Engineer: The target is a gamma-glutamylcyclotransferase family protein from Streptomyces.

Target sequence: MLFCYGTLQFDAVLMALLGRIPKRVSASAPGYRAAALEDRVYPGLVIGGAADAASGVVLTDLSREEWRILDAFEDDRYDLREVLLSDGASGWAYVWPAGGVRAEDWDAAEFEARHLPTYAARCARLAPKLASGQPKGE

Starting minibinder: MSIEEEAEELKAEIRRLIEEIRRLVEQLPGSGEEIPKLRRAAFLLRTEALSAEDIEELRESVEALREFLRRVREEVARQ

Predicted complex (target, then binder):
Amino acid sequence: MLFCYGTLQFDAVLMALLGRIPKRVSASAPGYRAAALEDRVYPGLVIGGAADAASGVVLTDLSREEWRILDAFEDDRYDLREVLLSDGASGWAYVWPAGGVRAEDWDAAEFEARHLPTYAARCARLAPKLASGQPKGE
Amino acid sequence: MSIEEEAEELKAEIRRLIEEIRRLVEQLPGSGEEIPKLRRAAFLLRTEALSAEDIEELRESVEALREFLRRVREEVARQ
Repeated sequence: MLFCYGTLQFDAVLMALLGRIPKRVSASAPGYRAAALEDRVYPGLVIGGAADAASGVVLTDLSREEWRILDAFEDDRYDLREVLLSDGASGWAYVWPAGGVRAEDWDAAEFEARHLPTYAARCARLAPKLASGQPKGE
Repeated sequence: MSIEEEAEELKAEIRRLIEEIRRLVEQLPGSGEEIPKLRRAAFLLRTEALSAEDIEELRESVEALREFLRRVREEVARQ
């Protein structure tokens, strides 16, 4: 199970990277926030206050190859950790352990309006290399 | 030993290697340039190894896990 709190929530991104929209369910991660990051249009999942919860979806039917593609796509600075979800289950999430975390939460509606078309086009250009299994940075 | 008996031994070894890698990876810090990459690689290798079915896949998975365990042990030693 992959908990998606950022750009993987968008159909255009999933279609560009995977060629399909995986089965998904709404979820939240209590105690986390999806924070805006310095110099990036995509967010980071960070520890928040006790009243915080990061909203998103869980992708429940990813294949091994789809996991590899998504992992190869994700920023190298993300760490992959289990997080407790609102339904009491655990999900895997790309948490942000680094600095450059802004005080404000990431604005998904602003991303969709201003960045999504360019972002999805970039995903589509990268997807053939990710799908072929070519190592990133090898 | 039969193919079926070897397969069960390899599956048991896979589970043991995954657990040892998990324990060691937990000792590593949450940040740094190489630690996130190592932790993500451990996750992907686990998913691949747990999906192995035929004897050749099982043998390959054990070999890959043993090599990865050496890499993890080296990283733990650098801490």

Analyst: Everything said here about structure and binding comes from computational prediction, not measurement.

Engineer: What happens with F43M, T47A and L50E in the binder's second helix?

Analyst: Predicted binding is improved, and this variant becomes the reference. Met43 keeps phenylalanine's contacts with target Leu80 and Trp92 but leaves Trp67. Ala47 nestles against target Trp67 and Trp92, whereas threonine only grazed Arg64. Glu50 hydrogen-bonds to target Trp92, which leucine did not reach, though it also nears the like-charged Glu82. The binder shifts, and its Arg46 gains a salt bridge to target Glu82. The swaps come together, so credit cannot yet be divided.

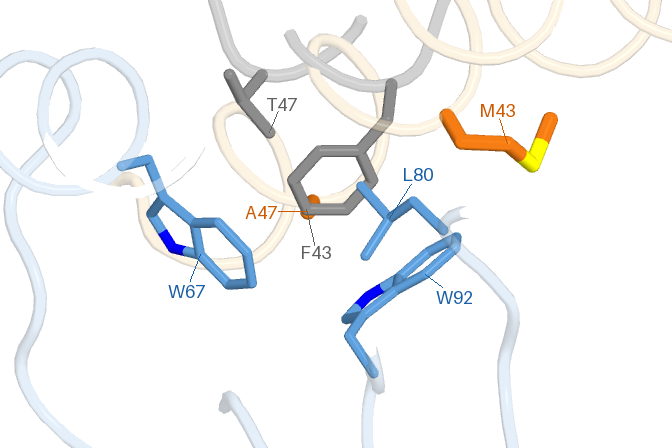
F43M and T47A beside target Trp67, Leu80 and Trp92, with old side chains gray, new ones orange and target residues blue. In every panel, a dashed line is a polar contact in that particular model; only those that persist from model to model count as bonds in the text.

Engineer: And M43F on its own?

Analyst: It is predicted to bind much worse, with no reliable placement on the target. Flexible methionine may fit against target Leu80 and Trp92 more easily than a rigid ring, although the starting design accommodates phenylalanine.

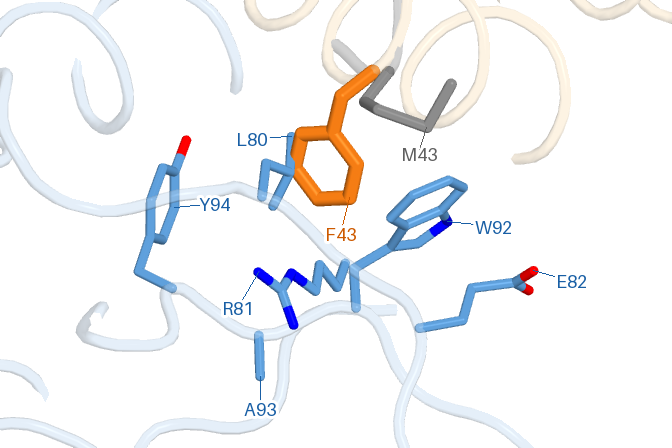
M43F, overlaid on the reference pose, near target Leu80, Trp92 and Tyr94.

Engineer: What about L44W?

Analyst: This is a far poorer predicted binder, and its position is uncertain. Binder Leu44 rests against Trp67 and Asp71 on a target helix, where tryptophan is plausibly too bulky.

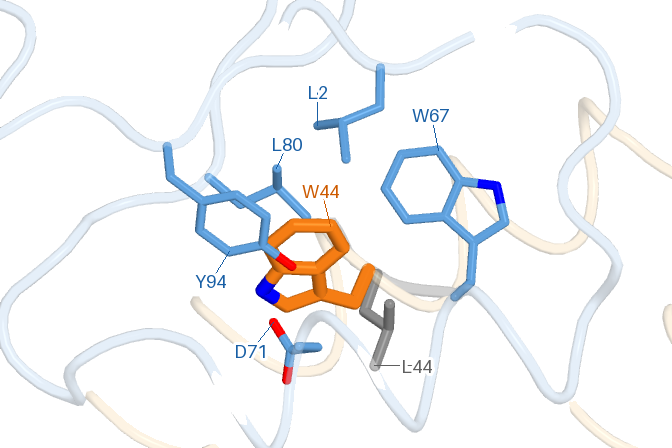
L44W, overlaid on the reference pose, near target Trp67, Asp71 and Leu80.

Engineer: How does E48I fare?

Analyst: It is predicted to bind better and is carried forward. Binder Glu48 forms salt bridges with target Arg64 and Arg68; isoleucine gives these up but still lies against Arg64 and Trp67. A nonpolar side chain probably suits the tryptophan ring and arginine's hydrocarbon stem, while exposed salt bridges often contribute little.

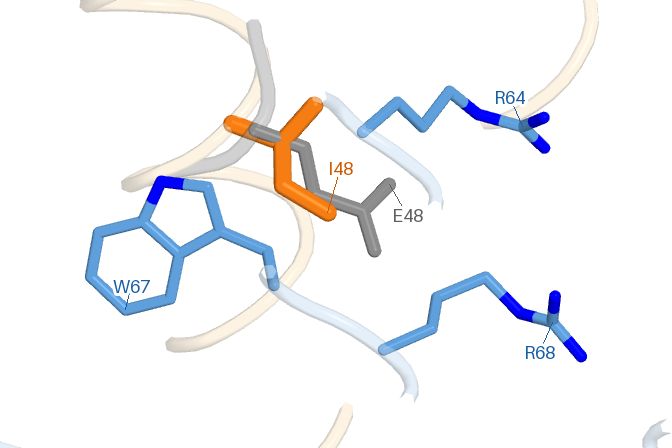
E48I with target Arg64, Trp67 and Arg68.

Engineer: Then P36R, A41E and S61D together?

Analyst: The set is predicted to be beneficial and gives the new reference. None of the old side chains holds a lasting contact. Now binder Arg36 hydrogen-bonds to the target's loop backbone at Asp76 and Tyr78, leans on Arg77 and forms a salt bridge with Asp79. Asp61, on the binder's third helix, pairs with target Arg64, while Glu41 stays clear of the target. Either new charge pair could contribute.

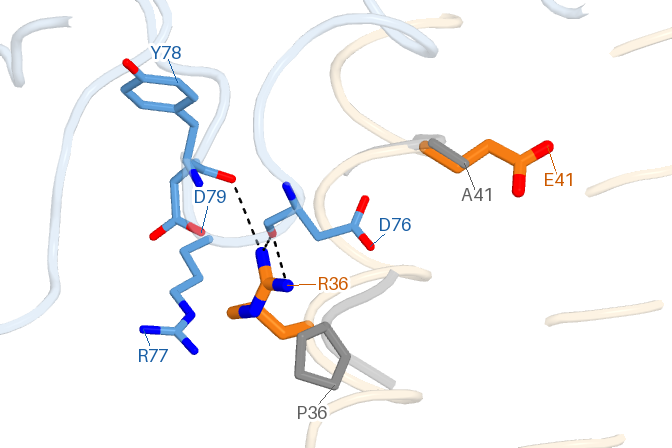
P36R and A41E with target Asp76, Arg77, Tyr78 and Asp79.

Engineer: What do R36P, I48E and E60R do?

Analyst: Predicted binding is sharply reduced. Pro36 loses arginine's hold on the target loop, Glu48 restores the salt bridges to target Arg64 and Arg68, and Arg60 drops glutamate's pairing with target Arg64. The earlier comparison at binder position 48 suggests that losing isoleucine accounts for some of the cost.

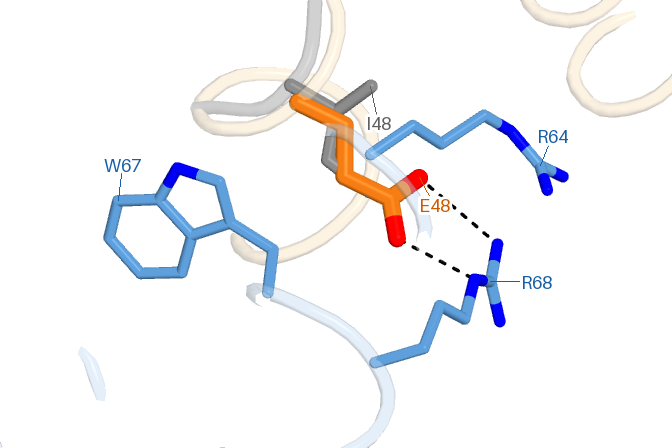
I48E with target Arg64, Trp67 and Arg68.

Engineer: And R36G, R40K and I48F?

Analyst: That variant is predicted to bind far worse, and no dependable pose emerges. In the reference, binder Arg40 hydrogen-bonds to the target backbone at Asp71, Glu74, Asp75 and Tyr78, pairs with Asp71's charge and touches Tyr94. Changing it alongside binder Arg36 and Ile48 may disturb both ends of the interface, but no swap can be singled out.

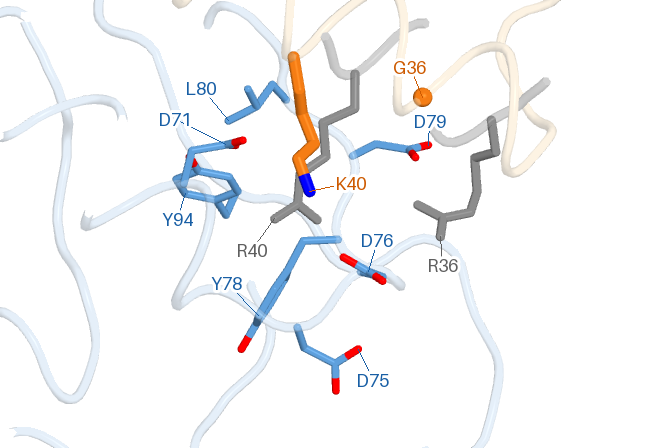
R40K and R36G near target Asp71, Asp76, Tyr78 and Asp79.

Engineer: What about the charge reversal E33K?

Analyst: Predicted binding is unchanged, so the reference stays. Binder Glu33 sits near the like-charged target Asp76, and lysine removes that proximity without finding a partner. Any repulsion there seems minor.

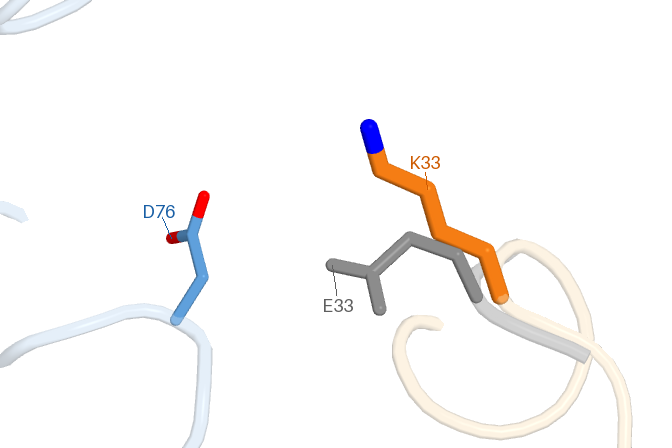
E33K near target Asp76.

Engineer: How about A47T?

Analyst: It is predicted to be strongly deleterious. Threonine still meets target Trp67 and Trp92, but binder Ile48 loses Trp67 and binder Glu50 loses its hydrogen bond to Trp92. The larger, branched side chain probably keeps the helix from seating closely, which suggests alanine matters in the first variant too.

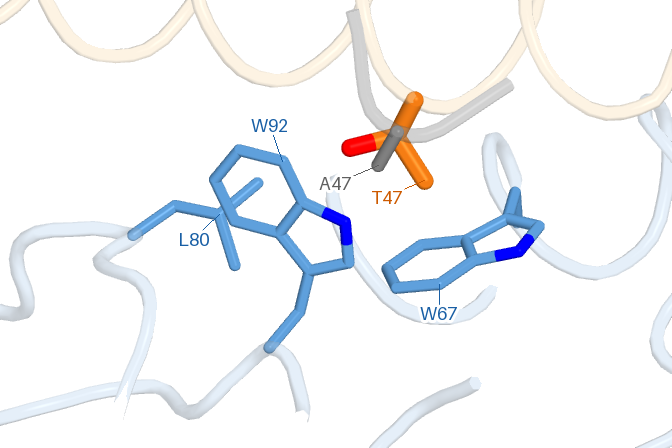
A47T with target Trp67, Leu80 and Trp92.

Engineer: What follows from R40Y?

Analyst: Predicted binding is greatly reduced. Tyrosine hydrogen-bonds to target Asp71 and touches Leu80, but arginine's salt bridge and network of backbone bonds disappear. A neutral hydroxyl apparently cannot replace a charged group that donates hydrogen bonds in several directions.

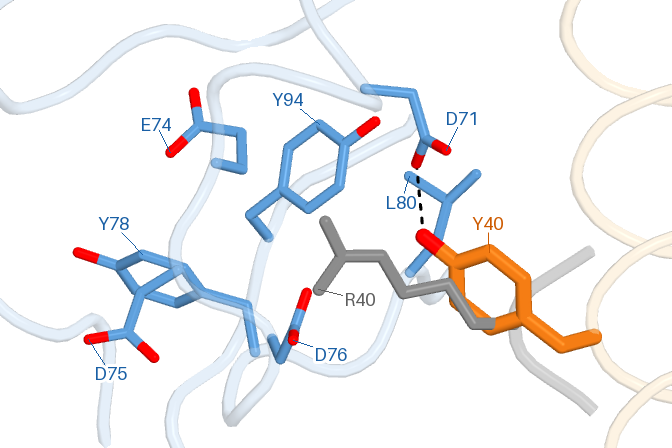
R40Y with target Asp71, Glu74, Asp75, Tyr78 and Leu80.

Engineer: And M43Y, L44A and A47T combined?

Analyst: This is a poorer predicted binder. Tyr43 keeps methionine's contacts with target Leu80 and Trp92, Thr47 still touches both target tryptophans, and Ala44 no longer reaches target Trp67. Binder Arg46 also loses its salt bridge to target Glu82. The drop is smaller than with A47T alone, which the contacts do not explain.

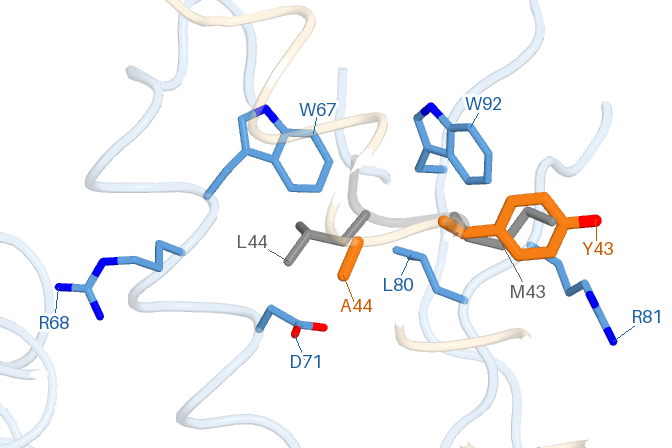
M43Y and L44A near target Trp67, Asp71, Leu80 and Trp92.

Engineer: What of K37R, R40L and E60K?

Analyst: They are predicted to be highly deleterious, leaving the binder's placement unresolved. Binder Lys37 has no lasting contact to lose. However, leucine cannot supply Arg40's hydrogen bonds to the target loop, and Lys60 replaces a partner of target Arg64 with a like charge. Either could matter.

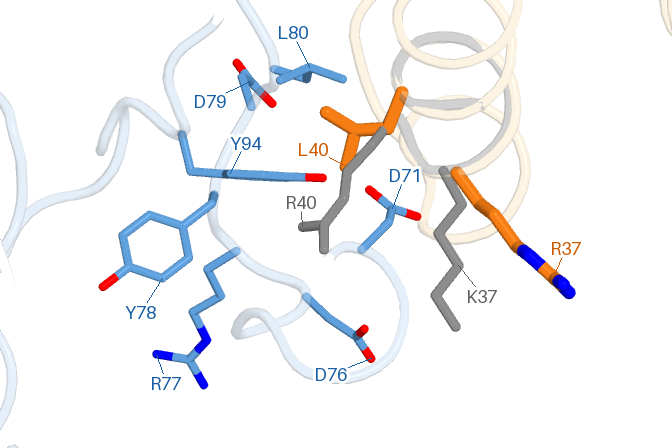
R40L and K37R, overlaid on the reference pose, near target Asp71, Asp76 and Tyr78.

Engineer: How do I3A, E33K and E57Q compare?

Analyst: They are predicted to be neutral, and none is kept. Binder position 3, in the first helix, is off the interface, and Lys33 again finds no partner. Gln57 only brushes target Arg64, so glutamate's salt bridge there appears dispensable.

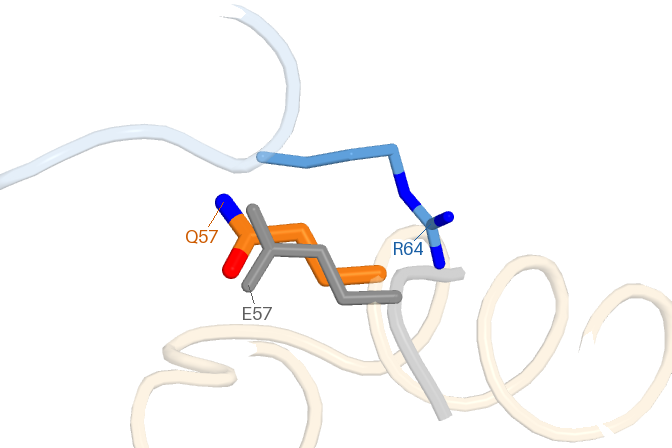
E57Q beside target Arg64.

Engineer: What happens with E33D, L44F and A47S?

Analyst: The variant is predicted to bind worse. Asp33 sits clear of target Asp76, Phe44 adds target Arg68 and Leu80 to leucine's contacts, and Ser47 adds a hydrogen bond to target Trp67. Binder Ile48, though, loses target Arg68. Extra contacts need not mean a better fit; crowding at binder position 44 or 47 is a possible cause.

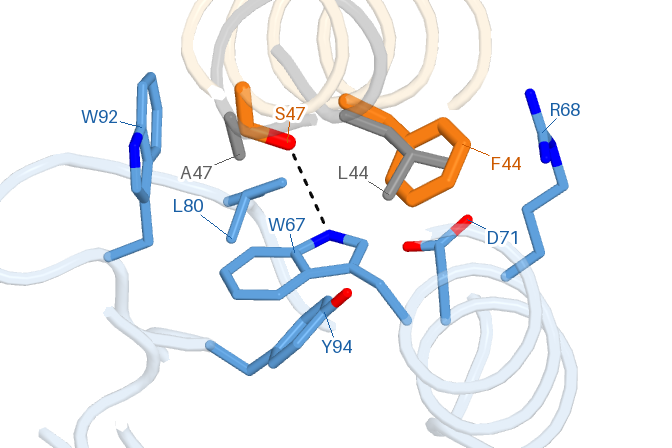
L44F and A47S with target Trp67, Arg68, Leu80 and Trp92.

Engineer: And R36P, K37I and M43F?

Analyst: Predicted binding is reduced. Pro36 gives up the bonds to the target loop and Asp79, while Ile37, like lysine, stays out of contact. Phe43 touches target Arg81 as well as Leu80 and Trp92. The ring can evidently be accommodated here, so its earlier effect is unlikely to be a simple clash.

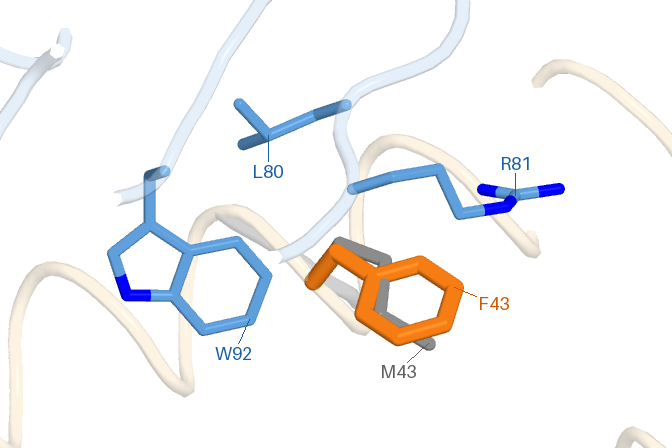
M43F with target Leu80, Arg81 and Trp92.

Engineer: What does E57A do alone?

Analyst: It is predicted to be neutral, and the reference stands. Alanine loses all contact with target Arg64, salt bridge included. Binder Glu60 and Asp61 also pair with that arginine, which may make Glu57 redundant.

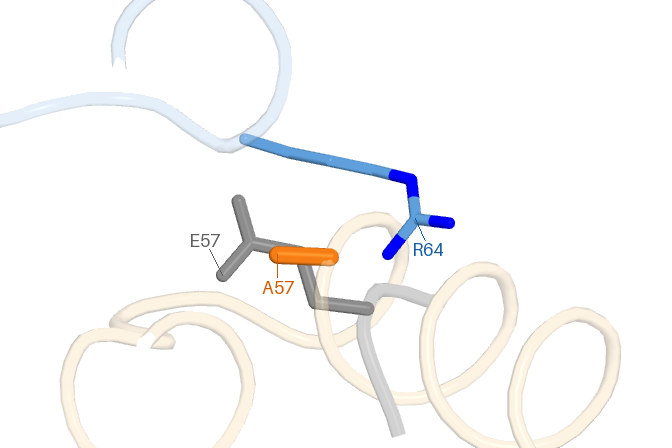
E57A beside target Arg64.

Engineer: How about R46N, A47V and I48R?

Analyst: This is a much poorer predicted binder. Asn46 still touches target Trp92 but loses the salt bridge to Glu82. Val47 brings a branched side chain against both target tryptophans. Arg48 leaves target Trp67 and Arg68 and puts positive charge beside Arg64, and binder Leu44 also loses Trp67. Repulsion, crowding and the missing bridge could all contribute.

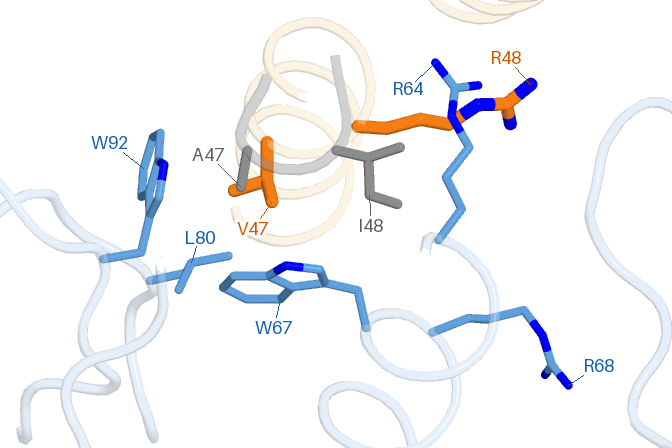
I48R and A47V with target Arg64, Trp67, Arg68 and Trp92.

Engineer: And R40K by itself?

Analyst: It is predicted to bind worse. Lysine pairs with target Asp76 instead of Asp71 and bonds to the backbone at Asp76 and Tyr78, losing arginine's links to Glu74, Asp75 and Tyr94. The cost is smaller than with tyrosine, suggesting that positive charge helps but arginine's broad, flat tip fits best.

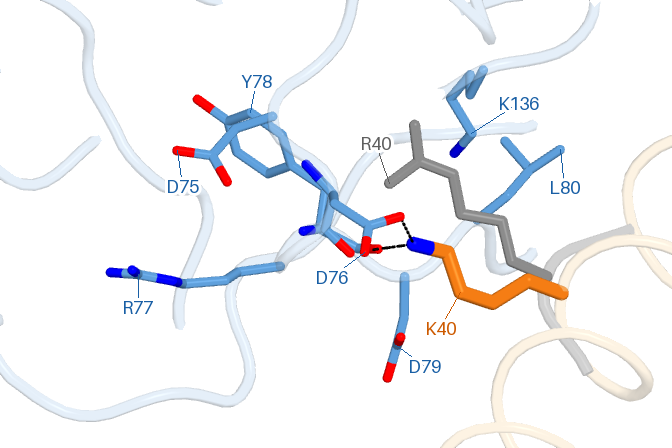
R40K with target Asp75, Asp76 and Tyr78.

Engineer: Which design comes out best overall?

Analyst: The reference carrying P36R, A41E, F43M, T47A, E48I, L50E and S61D. It is predicted to bind far better than the start, with a confidently modelled interface.

Final sequence: MSIEEEAEELKAEIRRLIEEIRRLVEQLPGSGEEIRKLRREAMLLRAIAESAEDIEELREDVEALREFLRRVREEVARQ

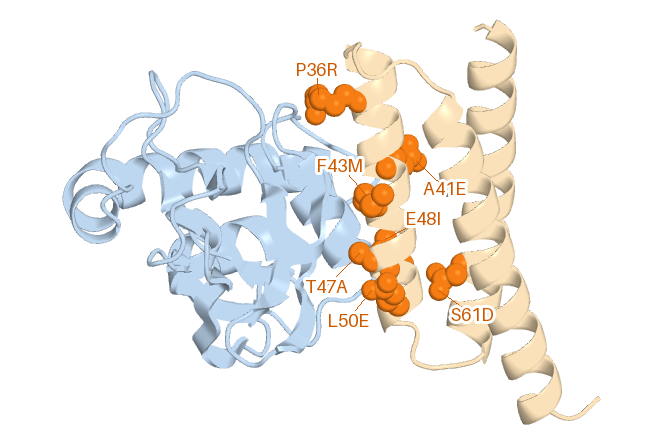
The final complex, with the target pale blue, the binder pale orange and side chains that differ from the start as orange spheres.

Engineer: So what does this target want from a binder?

Analyst: The predictions favor a helix that offers arginine to the target's acidic loop and compact nonpolar side chains to its tryptophans. Binder Arg40 is the clearest anchor, bonding to target Asp71 and the adjoining backbone. Binder Arg36 extends that hold to target Asp79, though its effect is never isolated.

Along the same binder helix, they favor flexible Met43 against target Leu80 and Trp92, medium-sized Leu44 against Trp67, tiny Ala47 against both tryptophans, and nonpolar Ile48 beside Arg64 and Trp67. Binder Arg46 and Glu50 add polar contacts with target Glu82 and Trp92 respectively. Binder Glu60 and Asp61 complement target Arg64, although these supporting residues are not tested singly. Binder positions 33 and 57 tolerate change.

The predictions argue against replacing binder Arg40, placing aromatic rings at 43 or 44, enlarging Ala47, or putting a charged side chain at 48.